Side chains at the interface: a minibinder for holo-[acyl-carrier-protein] synthase

The target is holo-[acyl-carrier-protein] synthase from Bacillota, or possibly one domain of it: MIEGIGLDIIELRRIDRLRKKQTRFAERILTERELEIFNDLSDRRQTEFLAGRFAVKEAFSKAKGTGIGKDLSFTDIEVLRAETGQPTITLPLDYQSSSFVSISHSEDYAVAQVVLMKKIEN

The starting design is a minibinder of 69 residues: GSVFLNFKNKTKEEIEEMLKMQEKHLKIQEEAIAKGEKGESDWTPEELAFHKAAYQNLVMVYEFVKKLQ

The predicted pose of the binder on its target:
């Protein structure tokens, strides 16, 4: 059963400007493991990666109904790729097996959808 | 911009806005998959397969949201 759905769309150009203007912008959005991946990418791929993670974390926070704020920050949410290439929520741990994540981008935008499902009860 | 759906107190206009964002996402995903199938992306075969499965799931979620009207 679906508990919540969140969507977000962000301009790549906006993320590119923020990341280059503010030297700690990426650190405010990304966890340490995400930063390790980010730091190994080319400049263009860095903007795409960061925009995708920004969008999916916004989408996650909205699917939860809280938004990003004092009880849920960007770095409390982690999205890593599984062996299949699938983006998956790895933090918070409660959602690792009870969520669906989609991230895509065009030339101009990153888009993300997060679907939160009822946790399986035992 | 962003929108979200929880299961209470959504207006017809909010549902329509979500559907339009989902349509845009589906179109972007369709274009990305087409490039991957032509070998014009940097996706591995596993990544292409994931994105195709994700597209089908996005369609199912889109149809779910349409039925809320």
């Amino acid at each position: 059963m679906i508990e919540g759905i969140g969507l977000d769309i962000i301009e790549l150009r906006r993320i590119d400007r923020l990341r280059k203007k503010q030297t700690r912008f990426a650190e405010r959005i990304l966890t340490e493991r995400e930063l390790e991946i980010f730091n190994d990418l080319s400049d263009r791929r860095q903007t795409e990666f960061l925009a995708g993670r920004f969008a999916v974390k916004e989408a996650f926070s909205k699917a939860k109904g809280t938004g990003i704020g004092k009880d849920l920050s960007f770095t409390d949410i982690e999205v890593l790729r599984a062996e299949t290439g699938q983006p998956t929520i790895t933090l918070p741990l409660d959602y690792q097996s009870s969520s669906f994540v989609s991230i895509s981008h065009s030339e101009d935008y990153a888009v993300a959808q997060v679907v939160l499902m009822k946790k399986i009860e035992n | 911009g962003s929108v979200f759906l929880n299961f209470k107190n959504k207006t017809k206009e909010e549902i329509e806005e979500m559907l339009k964002m989902q349509e845009k996402h589906l179109k972007i995903q369709e274009e990305a998959i087409a490039k991957g199938e032509k070998g014009e992306s940097d996706w591995t075969p596993e990544e292409l397969a994931f994105h195709k499965a994700a597209y089908q799931n996005l369609v199912m979620v889109y149809e779910f949201v349409k039925k809320l009207q």

The site lies mostly on the target's strands, where nonpolar Ile5, Leu7, Ile9, Val111 and Val115 sit alongside polar Ser102, Ser104 and Gln113. The binder brings an N-terminal strand and two helices, joined by loops. Every structure and outcome here is computed rather than measured, so each effect on binding is at best a plausible estimate.

Each design is built from the best one so far, called the working design, and compared with it.

What does H25K do in the binder's first helix?

Prediction: It ranks worse. His25 rests against the target's Ser102, Val111, Ala112 and Gln113, while the lysine version cannot be placed reliably. A flexible, charged side chain probably suits this partly nonpolar patch poorly. The starting sequence remains the working design.

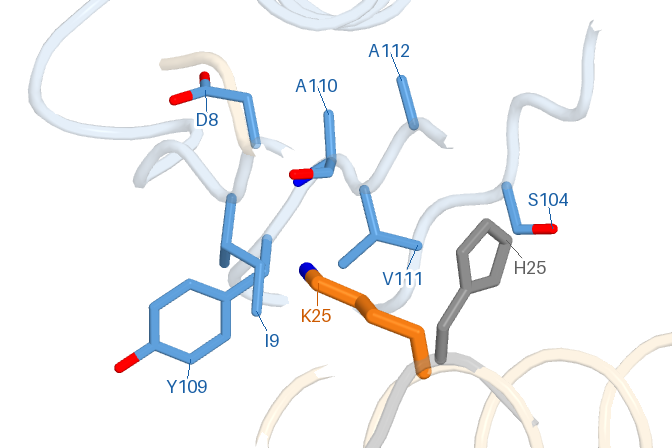
H25K is overlaid on the earlier pose, with the old side chain gray, the new one orange and target residues, including Ile9, Val111 and Ala112, blue. Only one of the repeated predictions is pictured each time, with dashes for its possible hydrogen bonds; the discussion ignores those that don't recur across predictions.

How does S2H, near the start of the binder's strand, fare?

Prediction: The calculation disfavors it, and it is dropped. Ser2 has no consistent contact with the target, and the histidine version has no dependable pose, so the contacts do not explain the loss.

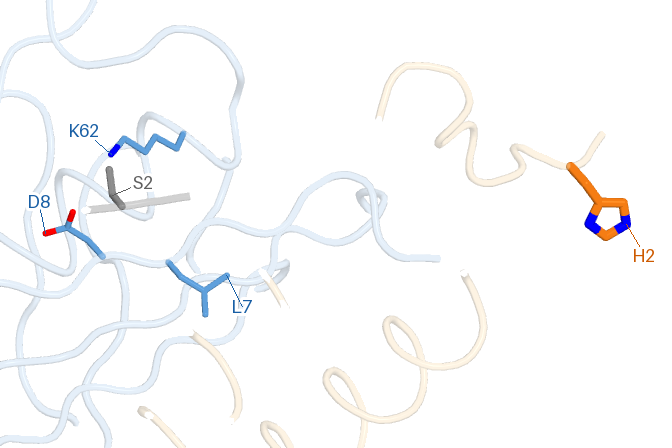
S2H is overlaid on the earlier pose beside target Leu7, Asp8 and Lys62.

What about L5Y in the strand together with I28L in the first helix?

Prediction: The pair scores below the working design and is set aside. Binder Leu5 has no regular partner on the target, whereas Ile28 lies against target Ser106 and Val111. The new complex is uncertain. Either the larger ring or the altered branching could be responsible.

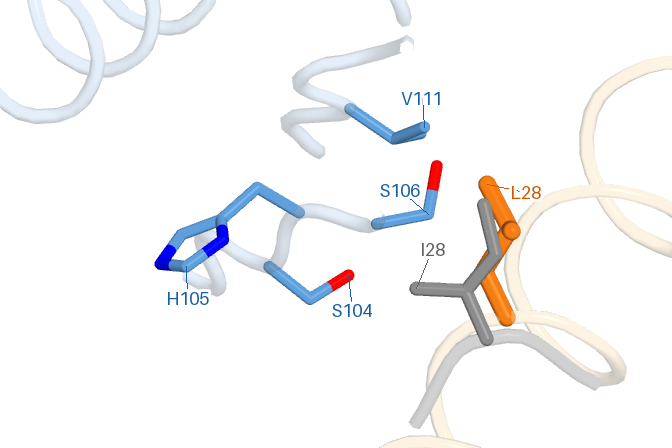
I28L is shown with target Ser104, His105, Ser106 and Val111.

What happens when I28T is paired with E46V in the second helix?

Prediction: The combination is predicted to be damaging and is not kept. Threonine puts a smaller, more polar group where Ile28 meets target Ser106 and Val111, and valine removes the charge of Glu46, which only grazes target Thr84. With two replacements and no trustworthy pose, neither can be singled out.

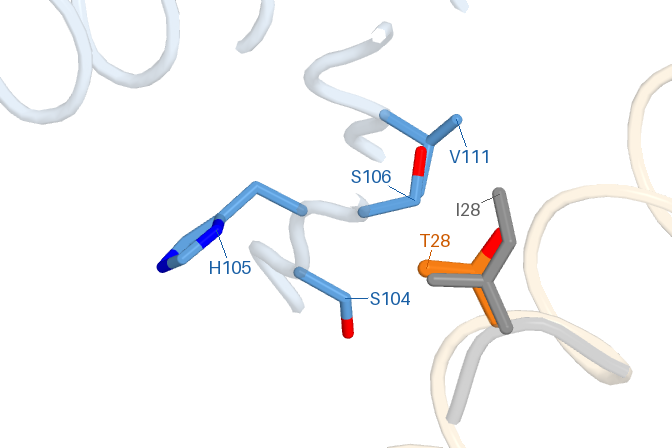
I28T is overlaid on the earlier pose near target Ser106 and Val111.

How does S2H behave alongside E46R?

Prediction: This design ranks about level with the working design, which stays in place. Binder His2 brushes target Ile120, and Arg46 settles against target Thr84, which the glutamate hardly reaches. Since S2H alone is disfavored, the long arginine may be offsetting its cost, although E46R is not tested by itself.

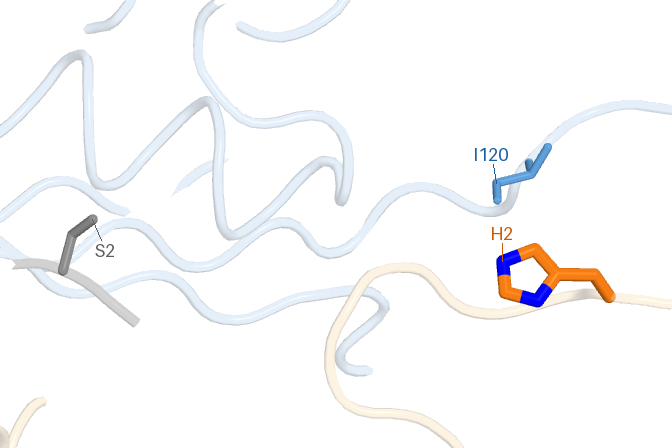
S2H is shown near target Ile120, with the old binder overlaid on the new pose.

What is the effect of M21K in the first helix?

Prediction: The design is predicted to bind more weakly, so methionine stays. Met21 lies over target Leu7 and Asp8. Lysine could in principle pair with that aspartate, but no reliable pose emerges. The likely reading is that nonpolar contact matters more here than an added charge.

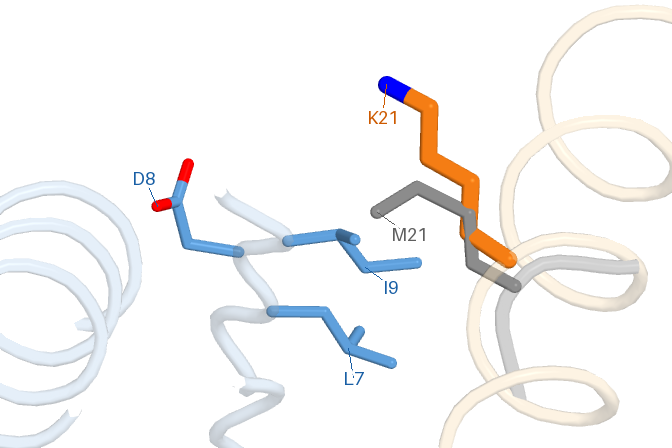
M21K is overlaid on the earlier pose beside target Leu7, Asp8 and Ile9.

What does F4A do in the binder's strand?

Prediction: It ranks far better and becomes the working design. Phe4 has no lasting contact with the target, but Ala4 fits against target Lys62. Elsewhere, binder Phe7 gains a backbone hydrogen bond with target Glu3, while His25 and Ile28 reach target Leu7 and Ile9, respectively. Binder Met21, Ile28 and Phe50 lose their respective contacts with target Asp8, Val111 and Gln86.

The bulky ring may be keeping the binder's strand away from the target, with a methyl group allowing the backbones to approach. A side chain can be an obstacle without showing any steady contact of its own.

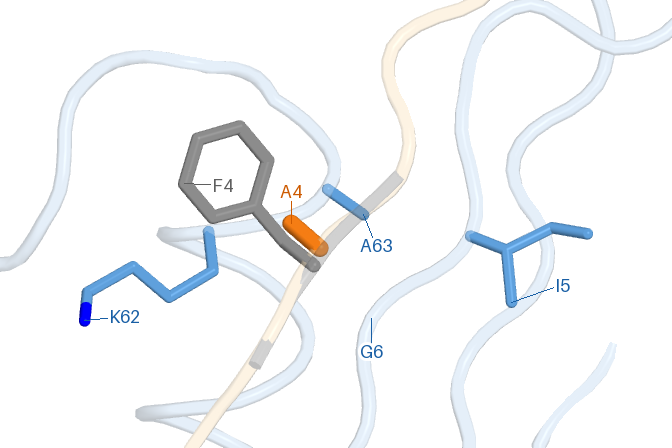
F4A is shown with target Ile5, Gly6, Lys62 and Ala63.

What follows from N6S in the strand plus Q22H in the first helix?

Prediction: The pair scores far below the working design and is discarded. Asn6 lightly touches target Glu3, Gly4 and the stretch from Lys62 to Gly65, and Gln22 leans on target Leu7. The altered binder cannot be positioned with confidence. Both residues sit by the target's N-terminal strand, where the fit may be delicate, but either replacement could account for the drop.

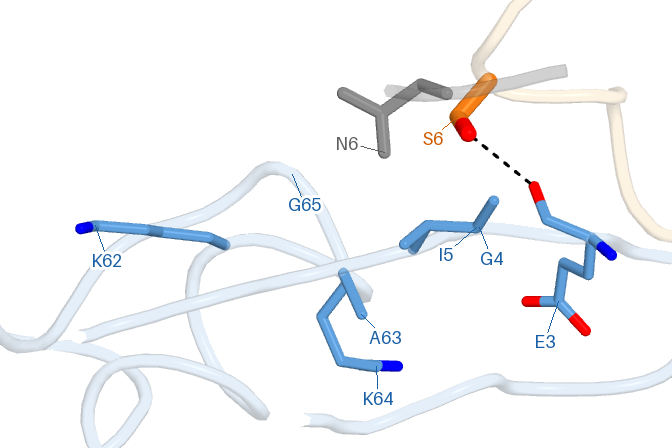
N6S is shown with target Glu3 to Ile5 and Lys62 to Gly65.

How does L58F in the second helix compare?

Prediction: It is predicted to bind more tightly and is carried forward. In the working design Leu58 meets only target Gln113, whereas Phe58 spreads across Ser102, Val111, Ala112 and Gln113. The broad ring seems to cover this face of the strands more fully.

Binder His51 also gains a hydrogen bond to target Ser104, and Val3 and His25 pick up target Leu7 and Asp8, respectively. In exchange, binder Met21 and Lys24 let go of target Ile9, and His25 leaves target Ala112.

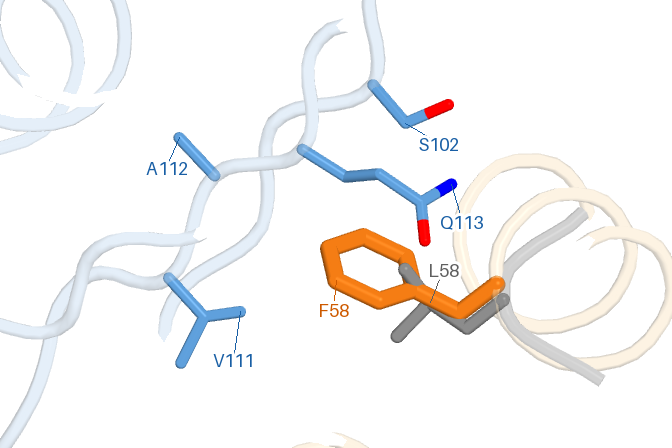
L58F is shown with target Ser102, Val111, Ala112 and Gln113.

What comes of F7M, in the loop after the strand, combined with H25A?

Prediction: The calculation favors the pair, and both enter the working design. Met7 keeps the phenylalanine's contacts with target Ile2, Glu3 and Ile5, including the backbone hydrogen bond to Glu3, but loses Gly4. Ala25 retains target Ile9 and Val111 while giving up Leu7 and Asp8.

Binder Met21, Lys24 and Ile28 now all close on target Ile9, with Met21 leaving Leu7. A small, uncharged residue at position 25 may let the helix seat differently, though the gain cannot be assigned to either replacement alone.

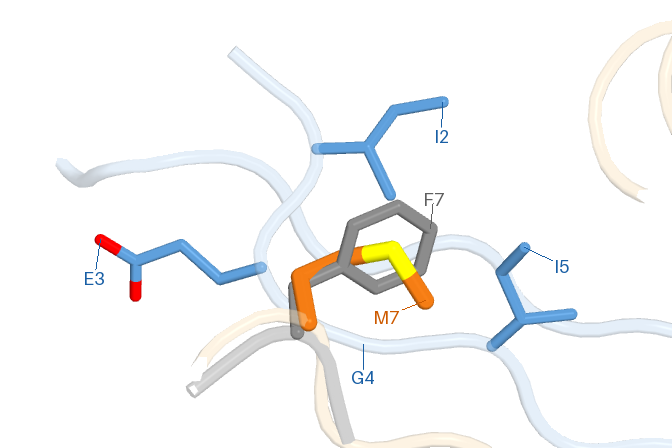
F7M is shown with target Ile2, Glu3, Gly4 and Ile5.

What does N57T change in the second helix?

Prediction: The ranking hardly moves, and Asn57 stays. The asparagine forms a hydrogen bond to target Ser102, while threonine rests against Phe100 and Ser102. Packing appears to make up for the lost polar interaction.

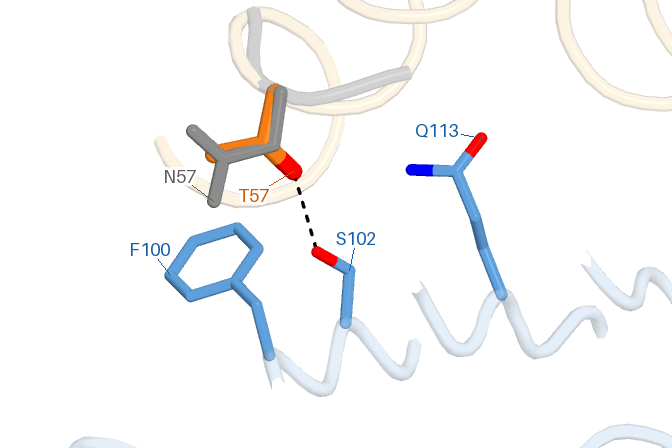
N57T is shown with target Phe100, Ser102 and Gln113.

How does D42Q fare in the loop between the helices?

Prediction: It is predicted to be tolerated, with no gain to carry forward. Asp42 forms a salt bridge with target Arg44, and glutamine lies against the same arginine and hydrogen bonds to it. A neutral polar partner seems sufficient.

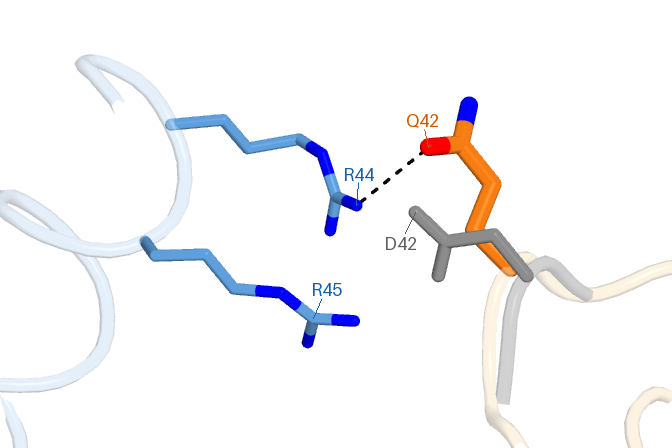
D42Q is shown with target Arg44 and Arg45.

What about F64Y, toward the end of the second helix?

Prediction: It scores about the same, so phenylalanine remains. Both rings sit against target Ile2 and Ile5, and the added hydroxyl finds no evident partner.

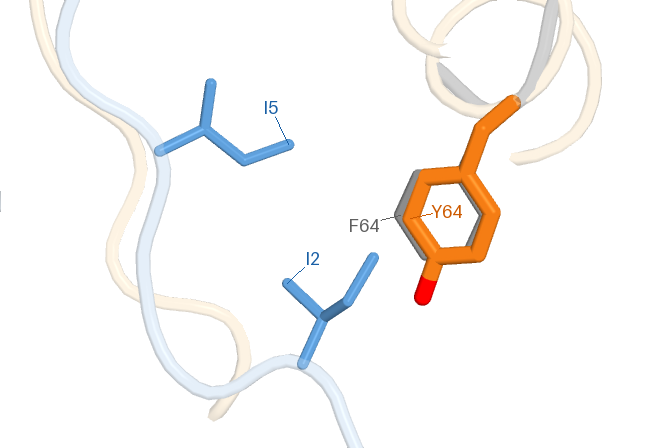
F64Y is shown with target Ile2 and Ile5.

What happens with V3A in the strand?

Prediction: The calculation has no clear preference, and Val3 is retained. Alanine loses valine's side-chain contact with target Leu7 but keeps the backbone hydrogen bond to it. That suggests the backbone does most of the work at this position.

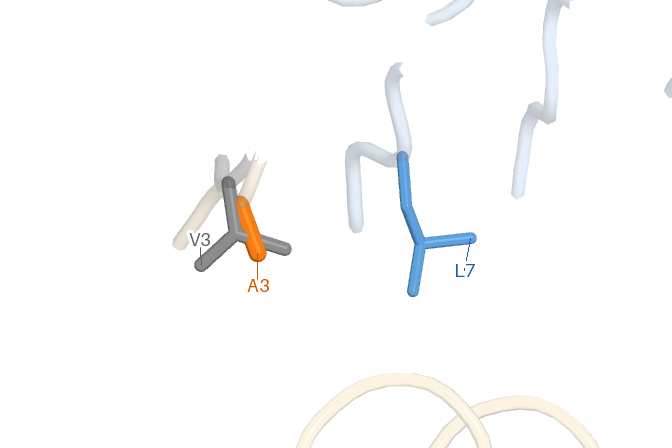
V3A is shown with target Leu7.

And what about V3L together with D42E?

Prediction: This design also ranks level and is not adopted. Leu3 holds the backbone bond to target Leu7 without valine's packing. Glu42 keeps the negative charge, yet loses the salt bridge to target Arg44 and only skims Arg45. Meanwhile binder Met21 gains target Leu7 and Asp8. The lost contacts may be minor, or the new ones may balance them.

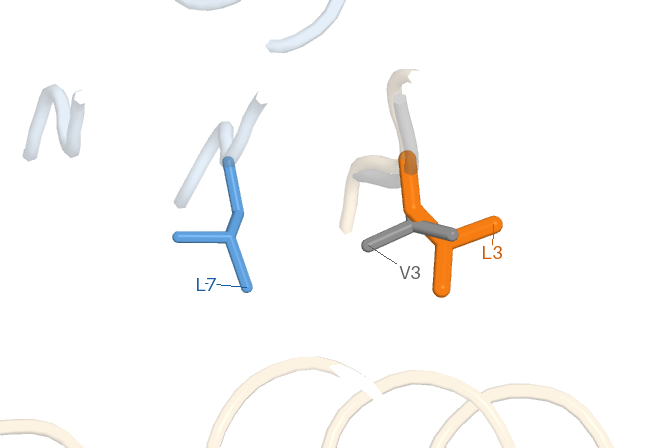
V3L is shown with target Leu7.

How do K24T and F64A, one in each helix, perform together?

Prediction: They are predicted to be tolerated, leaving the working design unchanged. Thr24 touches target Ile9 as the lysine does. Ala64 loses the ring's contacts with target Ile2 and Ile5, and binder Met7 also parts from Ile5. The ring looks dispensable, at least in this pairing.

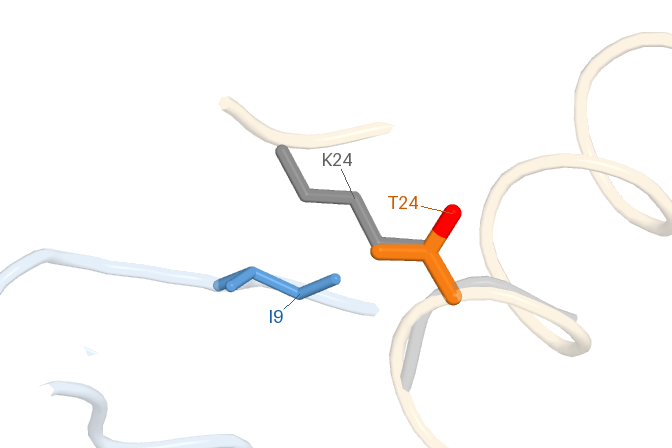
K24T is shown with target Ile9.

What is the effect of A25T?

Prediction: It scores on a par with the working design, which keeps alanine. Threonine preserves the contacts with target Ile9 and Val111 and adds Leu7, which binder Met21 also regains. There seems to be room for a small branched side chain, but the extra contact brings no clear advantage.

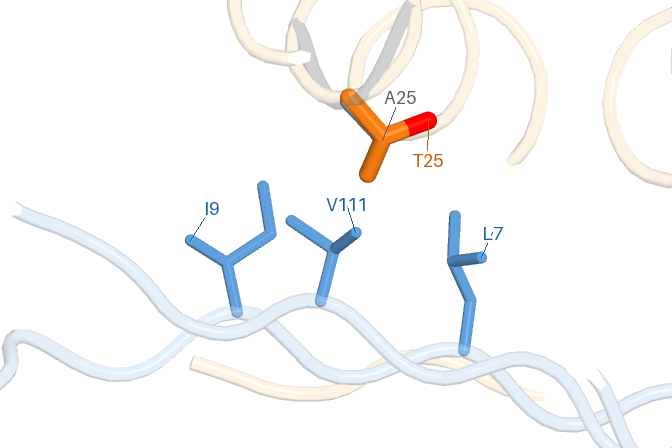
A25T is shown with target Leu7, Ile9 and Val111.

What does K35R do late in the first helix?

Prediction: The replacement is neutral in the calculation, and Lys35 stays. Lysine and arginine each form a salt bridge with target Glu107, so either positive group appears to serve.

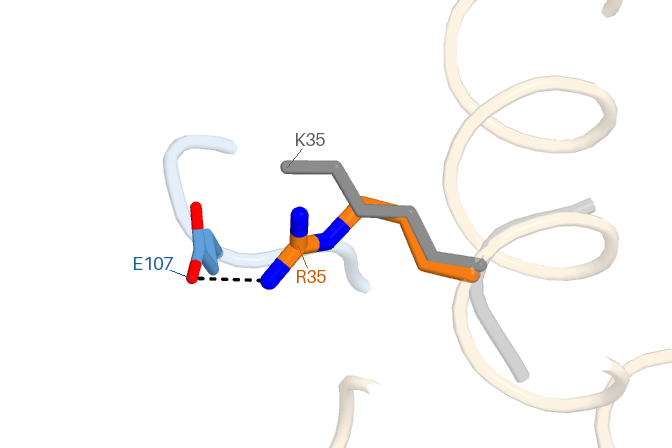
K35R is shown with target Glu107.

The best design overall carries F4A, F7M, H25A and L58F. It ranks far better than the start, and its interface is predicted with confidence.

Its sequence is: GSVALNMKNKTKEEIEEMLKMQEKALKIQEEAIAKGEKGESDWTPEELAFHKAAYQNFVMVYEFVKKLQ

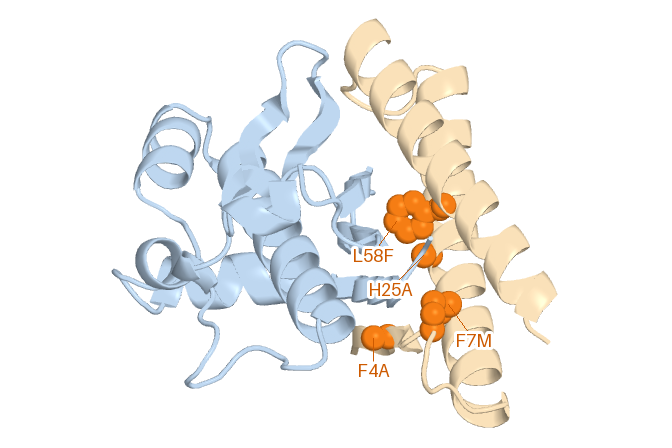
The final complex is shown with the target pale blue, the binder pale orange and the side chains that differ from the start as orange spheres.

The predictions favor a binder whose strand pairs with the target's N-terminal strand. Binder Gly1, Val3, Leu5 and Met7 make backbone hydrogen bonds to target Ile9, Leu7, Ile5 and Glu3, respectively. The clearest side-chain preferences are a small residue at binder position 4, beside target Lys62, and an aromatic ring at position 58, spanning target Leu7, Ser102 and Val111 to Gln113.

Along the first helix, the favored design covers target Leu7, Ile9 and Val111 with Met18, Met21 and Ile28, and has a small, uncharged alanine at position 25, where threonine also fits. Polar contacts complete the interface: binder His51 with target Ser104, and binder Lys35, Asp42 and Glu47 with target Glu107, Arg44 and Arg45. Binder positions 3, 24, 35, 42, 57 and 64 accept the alternatives tried.

The calculations argue against a bulky ring at binder position 4 and, in the starting background, against lysine at 21 or 25 or histidine alone at 2. Binder Leu5, Asn6, Gln22 and Ile28 are worth preserving too, with the caution that their replacements are disfavored as parts of pairs and never tested alone.